Biochemist: The target is a CRP-like cAMP-binding protein from Bacteroidales, possibly just one domain: MKLKKESPAGQQGQEDHHKDKRIRLQKQALFAFFIDNHSTTYHAAEATGITRPNCTRLIRQLEDDGLIERTHQGICPISKENKVWYFKVKGGR

The starting binder is a nanobody, numbered sequentially along its chain: QVQLQESGGGLVQAGGSLRLSCAASGTISSINFVGWYRQAPGKERELVAGINRSGITGYADSVKSRFTISRDNAKNTVYLQMNSLKPEDTAVYYCAAFSSGYSYIEYWGQGTQVTVSS

The two are predicted to dock like this:
Amino acid sequence: MKLKKESPAGQQGQEDHHKDKRIRLQKQALFAFFIDNHSTTYHAAEATGITRPNCTRLIRQLEDDGLIERTHQGICPISKENKVWYFKVKGGR
Amino acid sequence: QVQLQESGGGLVQAGGSLRLSCAASGTISSINFVGWYRQAPGKERELVAGINRSGITGYADSVKSRFTISRDNAKNTVYLQMNSLKPEDTAVYYCAAFSSGYSYIEYWGQGTQVTVSS
Repeated sequence: MKLKKESPAGQQGQEDHHKDKRIRLQKQALFAFFIDNHSTTYHAAEATGITRPNCTRLIRQLEDDGLIERTHQGICPISKENKVWYFKVKGGR
Repeated sequence: QVQLQESGGGLVQAGGSLRLSCAASGTISSINFVGWYRQAPGKERELVAGINRSGITGYADSVKSRFTISRDNAKNTVYLQMNSLKPEDTAVYYCAAFSSGYSYIEYWGQGTQVTVSS
């Protein structure tokens, strides 16, 4: 059984450390998703559990870092919206 | 220019382990991402593991938990530790390095054969 631990708010410096670690783990999860999937940001968000706004921002960072690349627009398999960008890992298929 | 040299391939029985090395030389300060790719006979090349400059790693589902990518910055070398090897892991393994995300320059090693016998 997991007990909930109530903790007062951390200091600003500690929040920045935790935010950096969280961002690193989320980028790793998204990168791992795109190693196996040529797909959309919405599909990545659903698969990883990262919120859609954070997923969009982190995928842009992965693109800027040269880890993934956008390829074409199409219908998203999750949202069913048209003209949504697809991404894949660089050097992959 | 960047040059990549793979090593560590060979023949191993199923369940065994190998560690591949990818030694980089040249103007490596521009490298943002290094990946291990594999290509089995008659199949397309696929990315199995990657690591970026910040240390972010990722793995294909087919190798997750069995393979570990790591980097030794002092030796400019990226490793792929492959444990619990299966016959379907048989392939030529390639190391590839990619420049920053604002320009696309890719460098590939020559490949090293990994053969896993049952």

Where do they meet?

Structural biologist: All structures and outcomes here are computed, with nothing measured in an assay. The binder's CDR2 lies against the target's helical Arg24, Lys27 and Gln28. CDR1 reaches target Phe31, Asp65 and Leu67, while CDR3 rests on the loop at Lys90 and Gly91. The framework also meets that loop, plus target Ile35, Asp36 and Val89.

Biochemist: Does changing the binder's phenylalanine 98 to tyrosine improve or spoil binding?

Structural biologist: It is predicted to spoil it. Phe98, in CDR3, lies against target Gly91, and the variant has no reliable pose. The added hydroxyl may lack room or a partner.

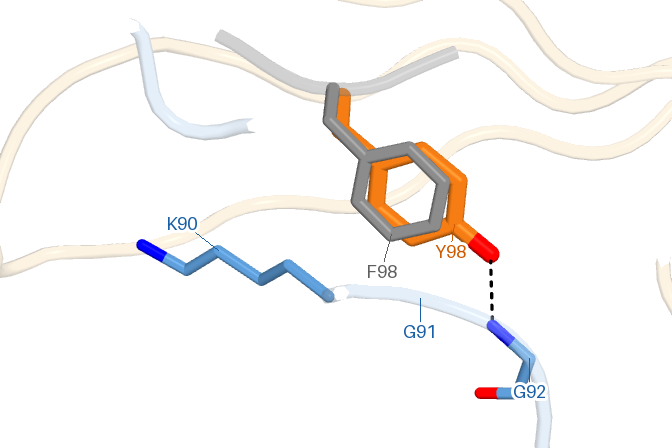
Phenylalanine 98 to tyrosine near target Lys90 and Gly91, with the old side chain gray, the new orange and target residues blue. Only one of the repeated predictions is pictured each time, with dashes for its possible hydrogen bonds; a bond that most other predictions lack is treated as absent in the text.

Biochemist: Verdict on serine 54 to alanine with isoleucine 56 to leucine?

Structural biologist: Detrimental, by prediction. In CDR2, Ser54's backbone hydrogen-bonds to target Arg24, and Ile56 leans on target Lys27 and Gln28. The design no longer docks convincingly, and neither replacement can be singled out.

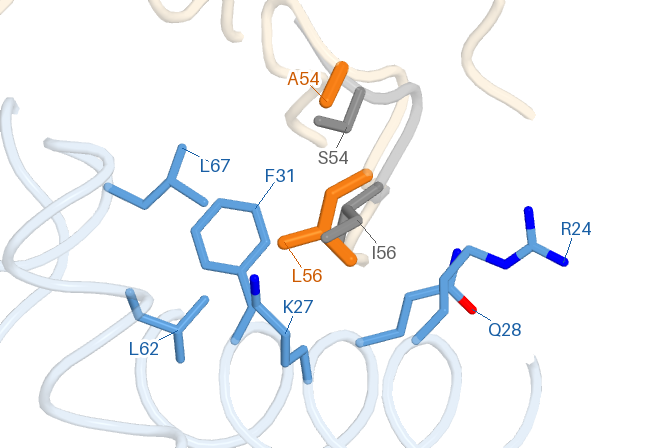
Serine 54 to alanine and isoleucine 56 to leucine near target Arg24, Lys27 and Gln28.

Biochemist: Does serine 54 to arginine with glycine 58 to asparagine make it stick better?

Structural biologist: No, predicted binding is far worse, with no dependable pose. Arginine might repel target Arg24, and asparagine might crowd target Phe31 and Ile35, which Gly58 grazes.

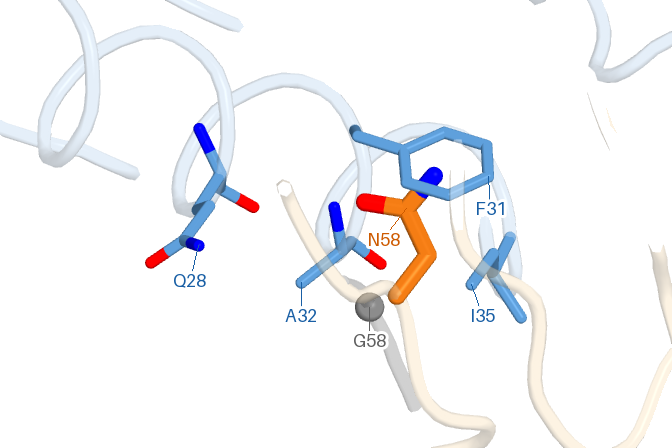
Glycine 58 to asparagine, overlaid on the earlier pose, near target Phe31 and Ile35.

Biochemist: What happens with isoleucine 56 to leucine and serine 100 to lysine?

Structural biologist: Predicted binding increases, making this the current lead. Leu56 still meets target Lys27 and Gln28. In CDR3, Lys100 reaches target Asp65, where serine had no lasting contact. Opposite charges may help, though the credit cannot be divided.

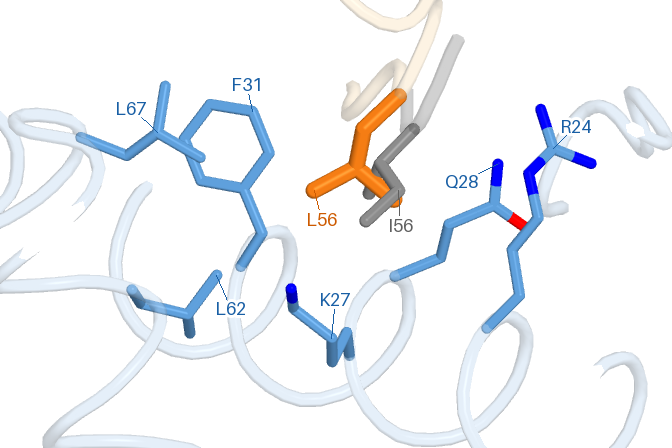
Isoleucine 56 to leucine near target Lys27, Gln28 and Phe31.

Biochemist: Would asparagine 32 to aspartate with tyrosine 104 to leucine bind less well than the current lead?

Structural biologist: Yes, less well in the model, and its placement is uncertain. CDR1's Asn32 hydrogen-bonds to the backbone of target Asp65, where aspartate would bring a like charge. Leucine also removes the CDR3 ring resting on target Lys90. Either could matter.

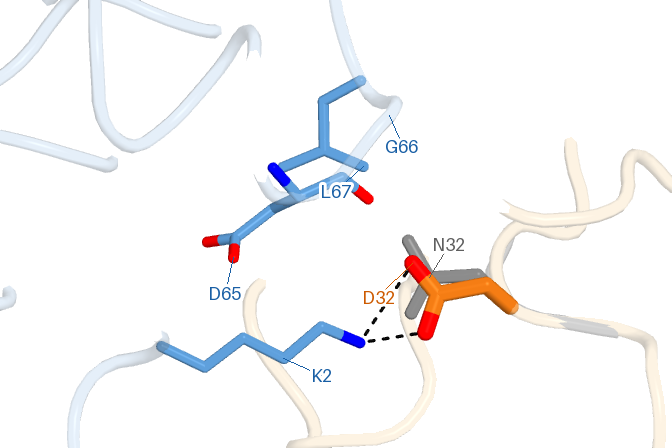
Asparagine 32 to aspartate near target Asp65.

Biochemist: Imagine changing only phenylalanine 33 to leucine. How does affinity compare?

Structural biologist: Predicted affinity is higher, so this becomes the current lead. Phe33, in CDR1, touches target Phe31 and Leu67, while leucine keeps just Leu67. The contacts don't explain the gain, though a smaller hydrophobic side chain may fit more easily.

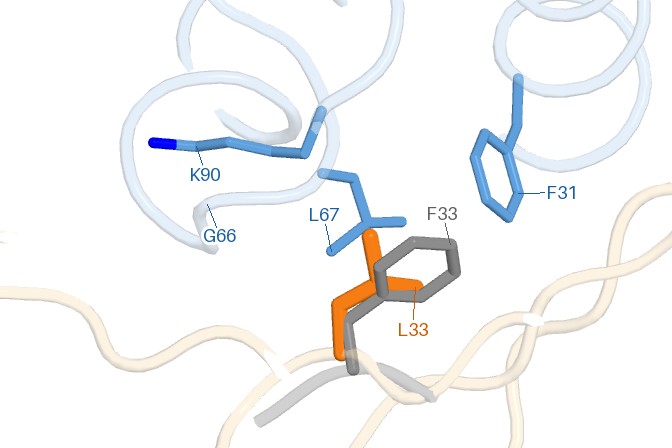
Phenylalanine 33 to leucine near target Phe31 and Leu67.

Biochemist: On this background, does phenylalanine 98 to tyrosine help or hurt?

Structural biologist: It hurts predicted binding badly. Phe98 now lies against both target Lys90 and Gly91, and tyrosine again leaves no trustworthy pose.

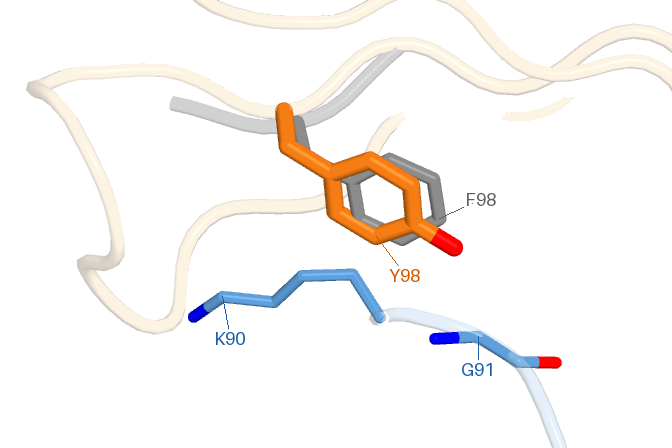
Phenylalanine 98 to tyrosine, overlaid on the earlier pose, near target Lys90 and Gly91.

Biochemist: And the verdict on phenylalanine 98 to asparagine?

Structural biologist: Strongly detrimental in the prediction, with no settled pose. Since small and large polar replacements both lose, the target's Lys90–Gly91 surface seems to prefer a nonpolar ring.

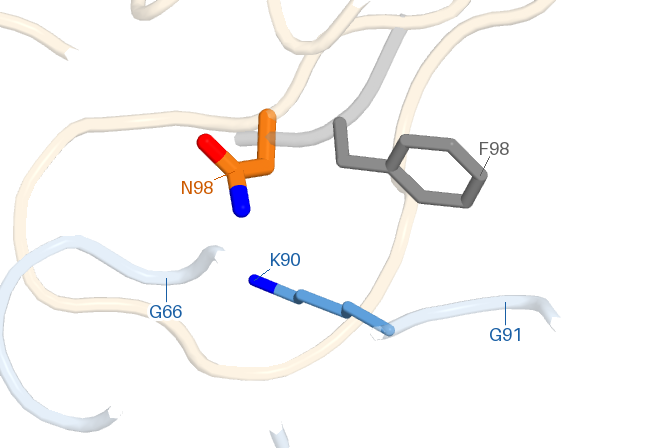
Phenylalanine 98 to asparagine near target Lys90 and Gly91.

Biochemist: Do asparagine 32 to lysine, tyrosine 59 to methionine and phenylalanine 98 to tyrosine together improve binding?

Structural biologist: No, it is predicted to be far worse, without convincing docking. Tyr98 could account for that alone. We learn little about losing Asn32's bond to target Asp65, or Tyr59's light touch on target Ala32 and Ile35.

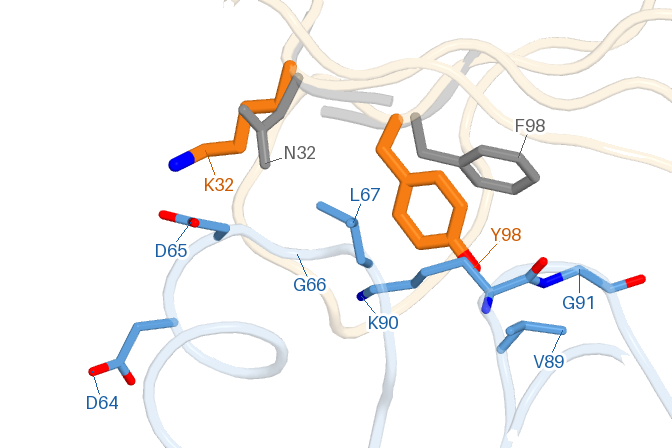
Asparagine 32 to lysine and phenylalanine 98 to tyrosine, overlaid on the earlier pose, near target Asp65 and Lys90.

Biochemist: What happens with glycine 50 to arginine and leucine 56 to isoleucine?

Structural biologist: Predicted binding drops sharply, and the pose becomes unreliable. Isoleucine already sat against target Lys27 and Gln28 at the start, so I suspect arginine, long and charged where CDR2's Gly50 brushes target Phe31.

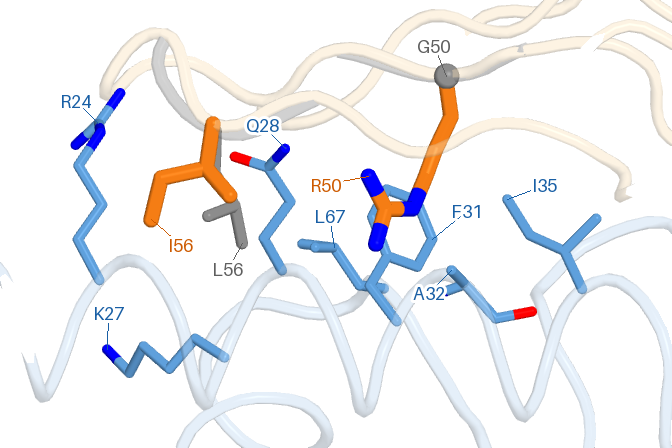
Glycine 50 to arginine and leucine 56 to isoleucine, overlaid on the earlier pose, near target Gln28 and Phe31.

Biochemist: Would asparagine 52 to isoleucine bind less well?

Structural biologist: Yes, much less well by prediction. Both residues contact target Leu67 from CDR2, so the contacts offer no explanation. A branched, nonpolar side chain may suit the loop poorly.

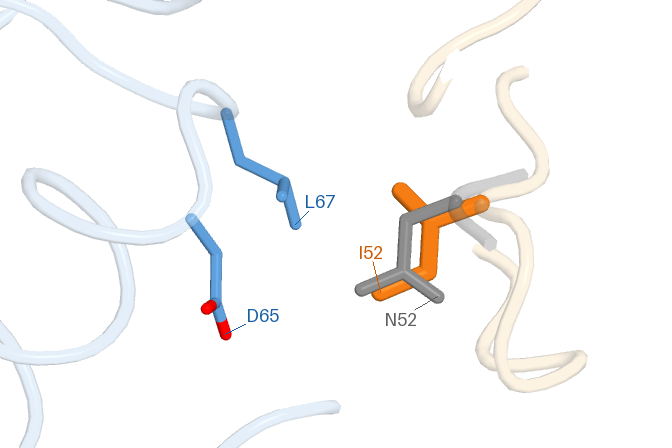
Asparagine 52 to isoleucine near target Leu67.

Biochemist: How does affinity compare with glycine 50 to glutamine and phenylalanine 98 to tyrosine?

Structural biologist: It is predicted to be far lower, with no credible pose. Tyr98 is already unfavorable against the target's Lys90 loop, which obscures whatever glutamine does beside target Phe31.

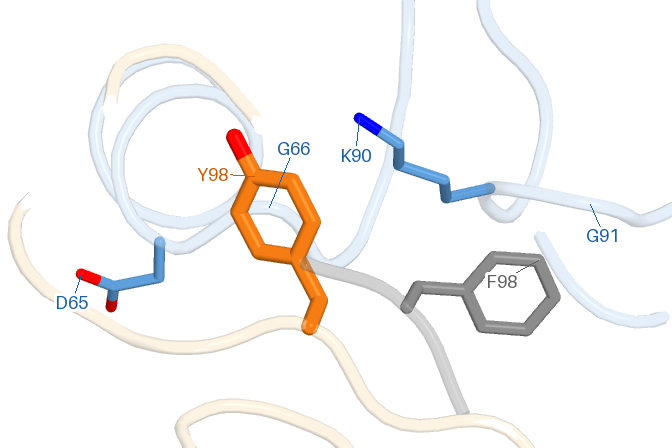
Phenylalanine 98 to tyrosine near target Lys90 and Gly91.

Biochemist: Does serine 54 to tyrosine with threonine 57 to serine improve or spoil binding?

Structural biologist: It spoils it considerably in the model. Tyr54's backbone bonds to target Arg24, which Ser54 now only brushes, and position 57 still skims target Gln28 and Phe31. But the binder shifts, and framework Glu44 loses its salt bridge to target Arg93, perhaps outweighing the new bond.

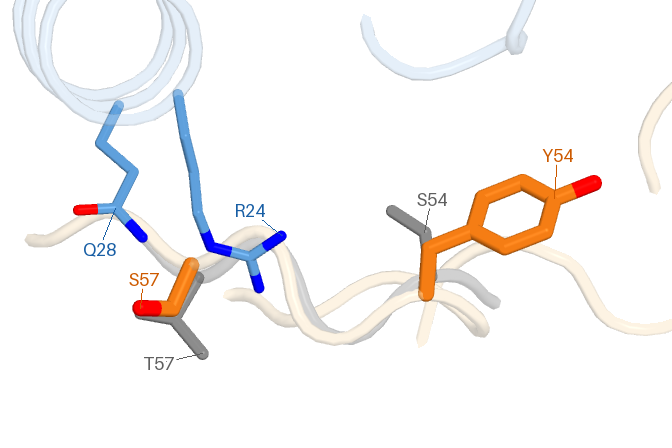
Serine 54 to tyrosine and threonine 57 to serine near target Arg24 and Gln28.

Biochemist: Verdict on leucine 33 to isoleucine?

Structural biologist: Detrimental, as computed. Contact with target Leu67 survives, but the binder's Glu44 again loses target Arg93. Branching nearer the backbone may alter how the binder sits.

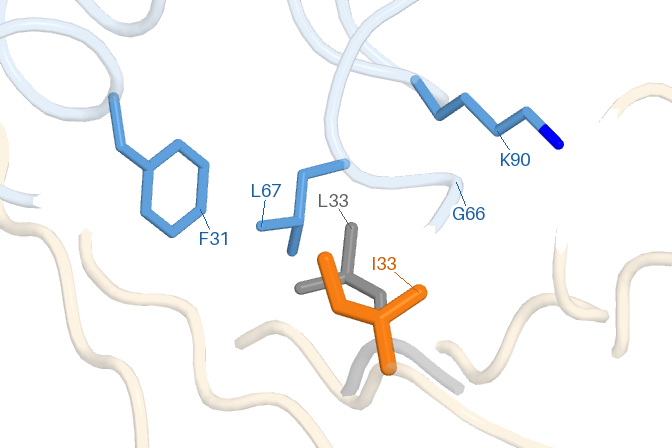
Leucine 33 to isoleucine near target Phe31 and Leu67.

Biochemist: Do glycine 50 to glutamine, asparagine 52 to serine and arginine 53 to serine make it stick better?

Structural biologist: Yes, predicted binding improves, and this becomes the current lead. Gln50 reaches target Phe31 and Ile35 and hydrogen-bonds to the backbone of Lys90. Ser52 retains target Leu67, while position 53 still has no stable contact.

Elsewhere, binder Tyr37 switches its bond from the backbone of target Lys90 to that of Gly91, Leu56 gains Phe31, and Thr57's backbone bonds to Gln28. Binder Glu44 and Leu47 lose packing against Arg93 and Val89, respectively. Glutamine plausibly fills a gap, but no replacement is isolated.

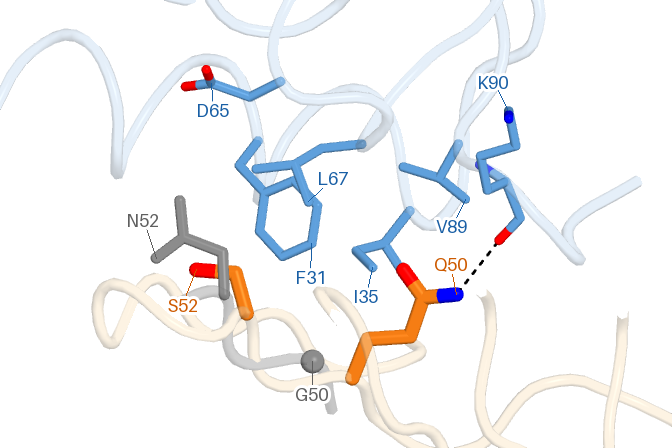
Glycine 50 to glutamine and asparagine 52 to serine near target Phe31, Ile35, Leu67 and Lys90.

Biochemist: What happens with glycine 58 to isoleucine and tyrosine 59 to arginine?

Structural biologist: Predicted binding falls steeply, with no clear pose. Both original residues skim the target helix around Ile35. As with asparagine, there may be no room at 58, though neither replacement there appears alone.

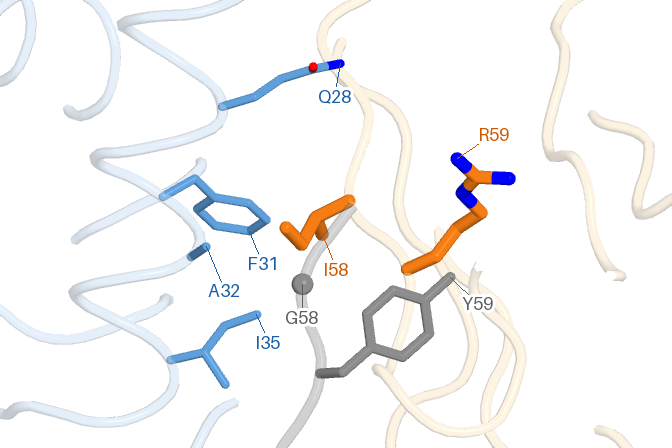
Glycine 58 to isoleucine and tyrosine 59 to arginine near target Phe31, Ala32 and Ile35.

Biochemist: Would serine 54 to aspartate bind less well?

Structural biologist: No, it is predicted to bind better and becomes the current lead. Ser54 has no steady contact by now, whereas Asp54's backbone bonds to target Arg24. Tyrosine made that bond too, so aspartate's small size and negative charge may be what helps, despite target Asp65 nearby.

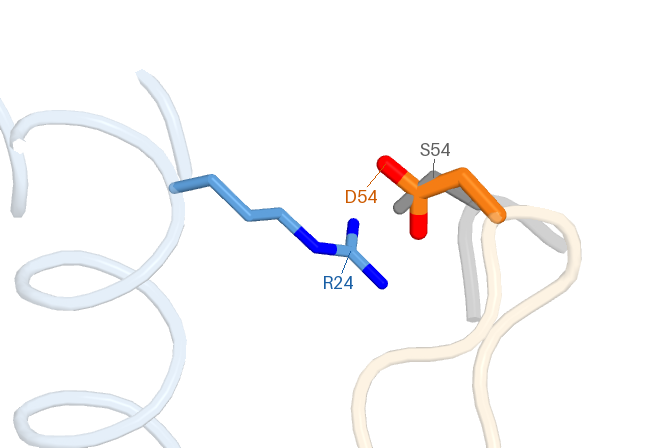
Serine 54 to aspartate near target Arg24.

Biochemist: How does affinity compare with serine 52 to tryptophan and serine 99 to glutamine?

Structural biologist: Far lower by prediction, and the docking is doubtful. Tryptophan may be too bulky against target Leu67, while glutamine could disturb the bond from Ser99's backbone to target Lys90.

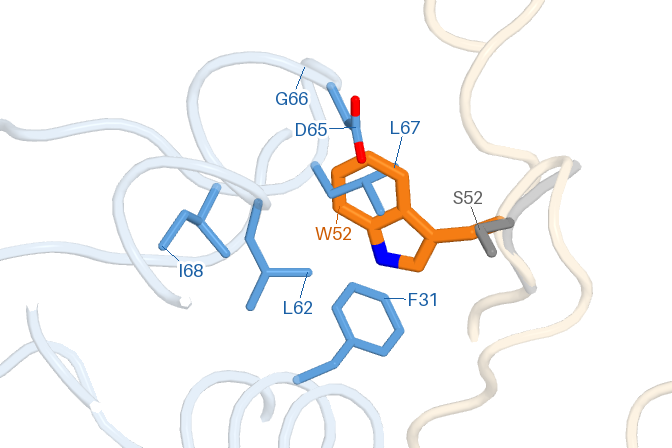
Serine 52 to tryptophan, overlaid on the earlier pose, near target Asp65 and Leu67.

Biochemist: Does glutamine 50 to glutamate improve or spoil binding?

Structural biologist: It is predicted to spoil it severely, leaving no reliable pose. Gln50 sits among target Phe31, Ile35 and Val89 and bonds to Lys90's backbone. Glutamate is similar in shape but cannot donate that bond, and would probably bury a charge.

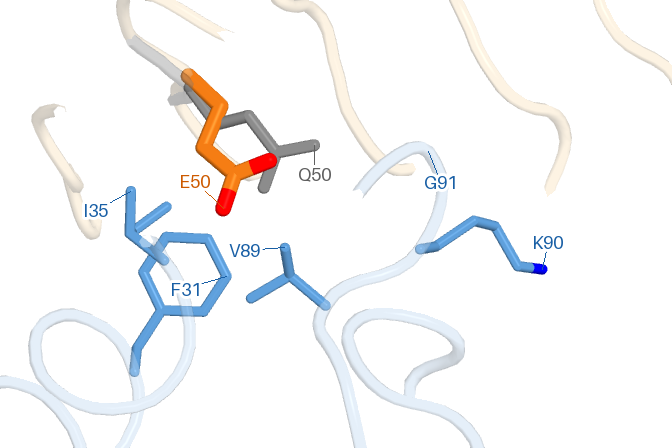
Glutamine 50 to glutamate, overlaid on the earlier pose, near target Phe31, Ile35, Val89 and Lys90.

Biochemist: Which design is best overall?

Structural biologist: The one carrying Leu33, Gln50, Ser52, Ser53, Asp54, Leu56 and Lys100. It is predicted to bind far better than the start, with a confidently modelled interface: QVQLQESGGGLVQAGGSLRLSCAASGTISSINLVGWYRQAPGKERELVAQISSDGLTGYADSVKSRFTISRDNAKNTVYLQMNSLKPEDTAVYYCAAFSKGYSYIEYWGQGTQVTVSS

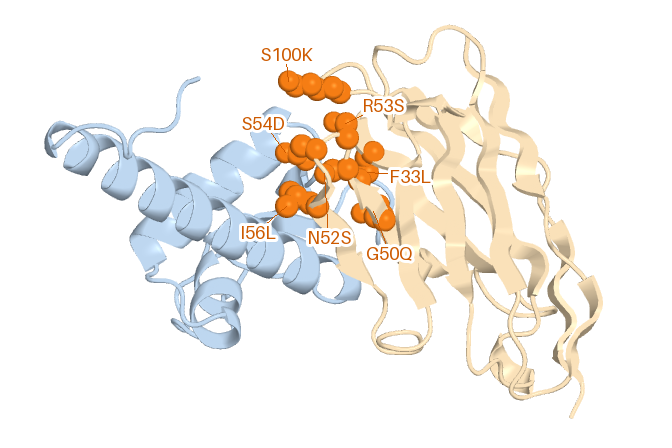
The whole final complex, target pale blue and binder pale orange, with side chains that differ from the start as orange spheres.

Biochemist: So what does this target want from a binder?

Structural biologist: Over the target's hydrophobic Phe31, Ile35 and Leu67, the predictions favor leucine at binder position 33 and a neutral hydrogen-bond donor, glutamine, at 50. They favor phenylalanine at 98 against target Lys90 and Gly91, and aspartate at 54 near Arg24. Ser52, Leu56 and Lys100 fit well, though each arrived with other replacements.

The best model also keeps binder Asn32 bonded to target Asp65, Tyr37, Ser99 and Tyr104 on the Lys90 loop, Leu47 on Ile35, Asp61 at Asp36, and Glu44 paired with Arg93. The predictions argue against polar replacements at 98, glutamate at 50 and isoleucine at 33 or 52, and more tentatively against arginine at 50 or added bulk at 52, 54 and 58.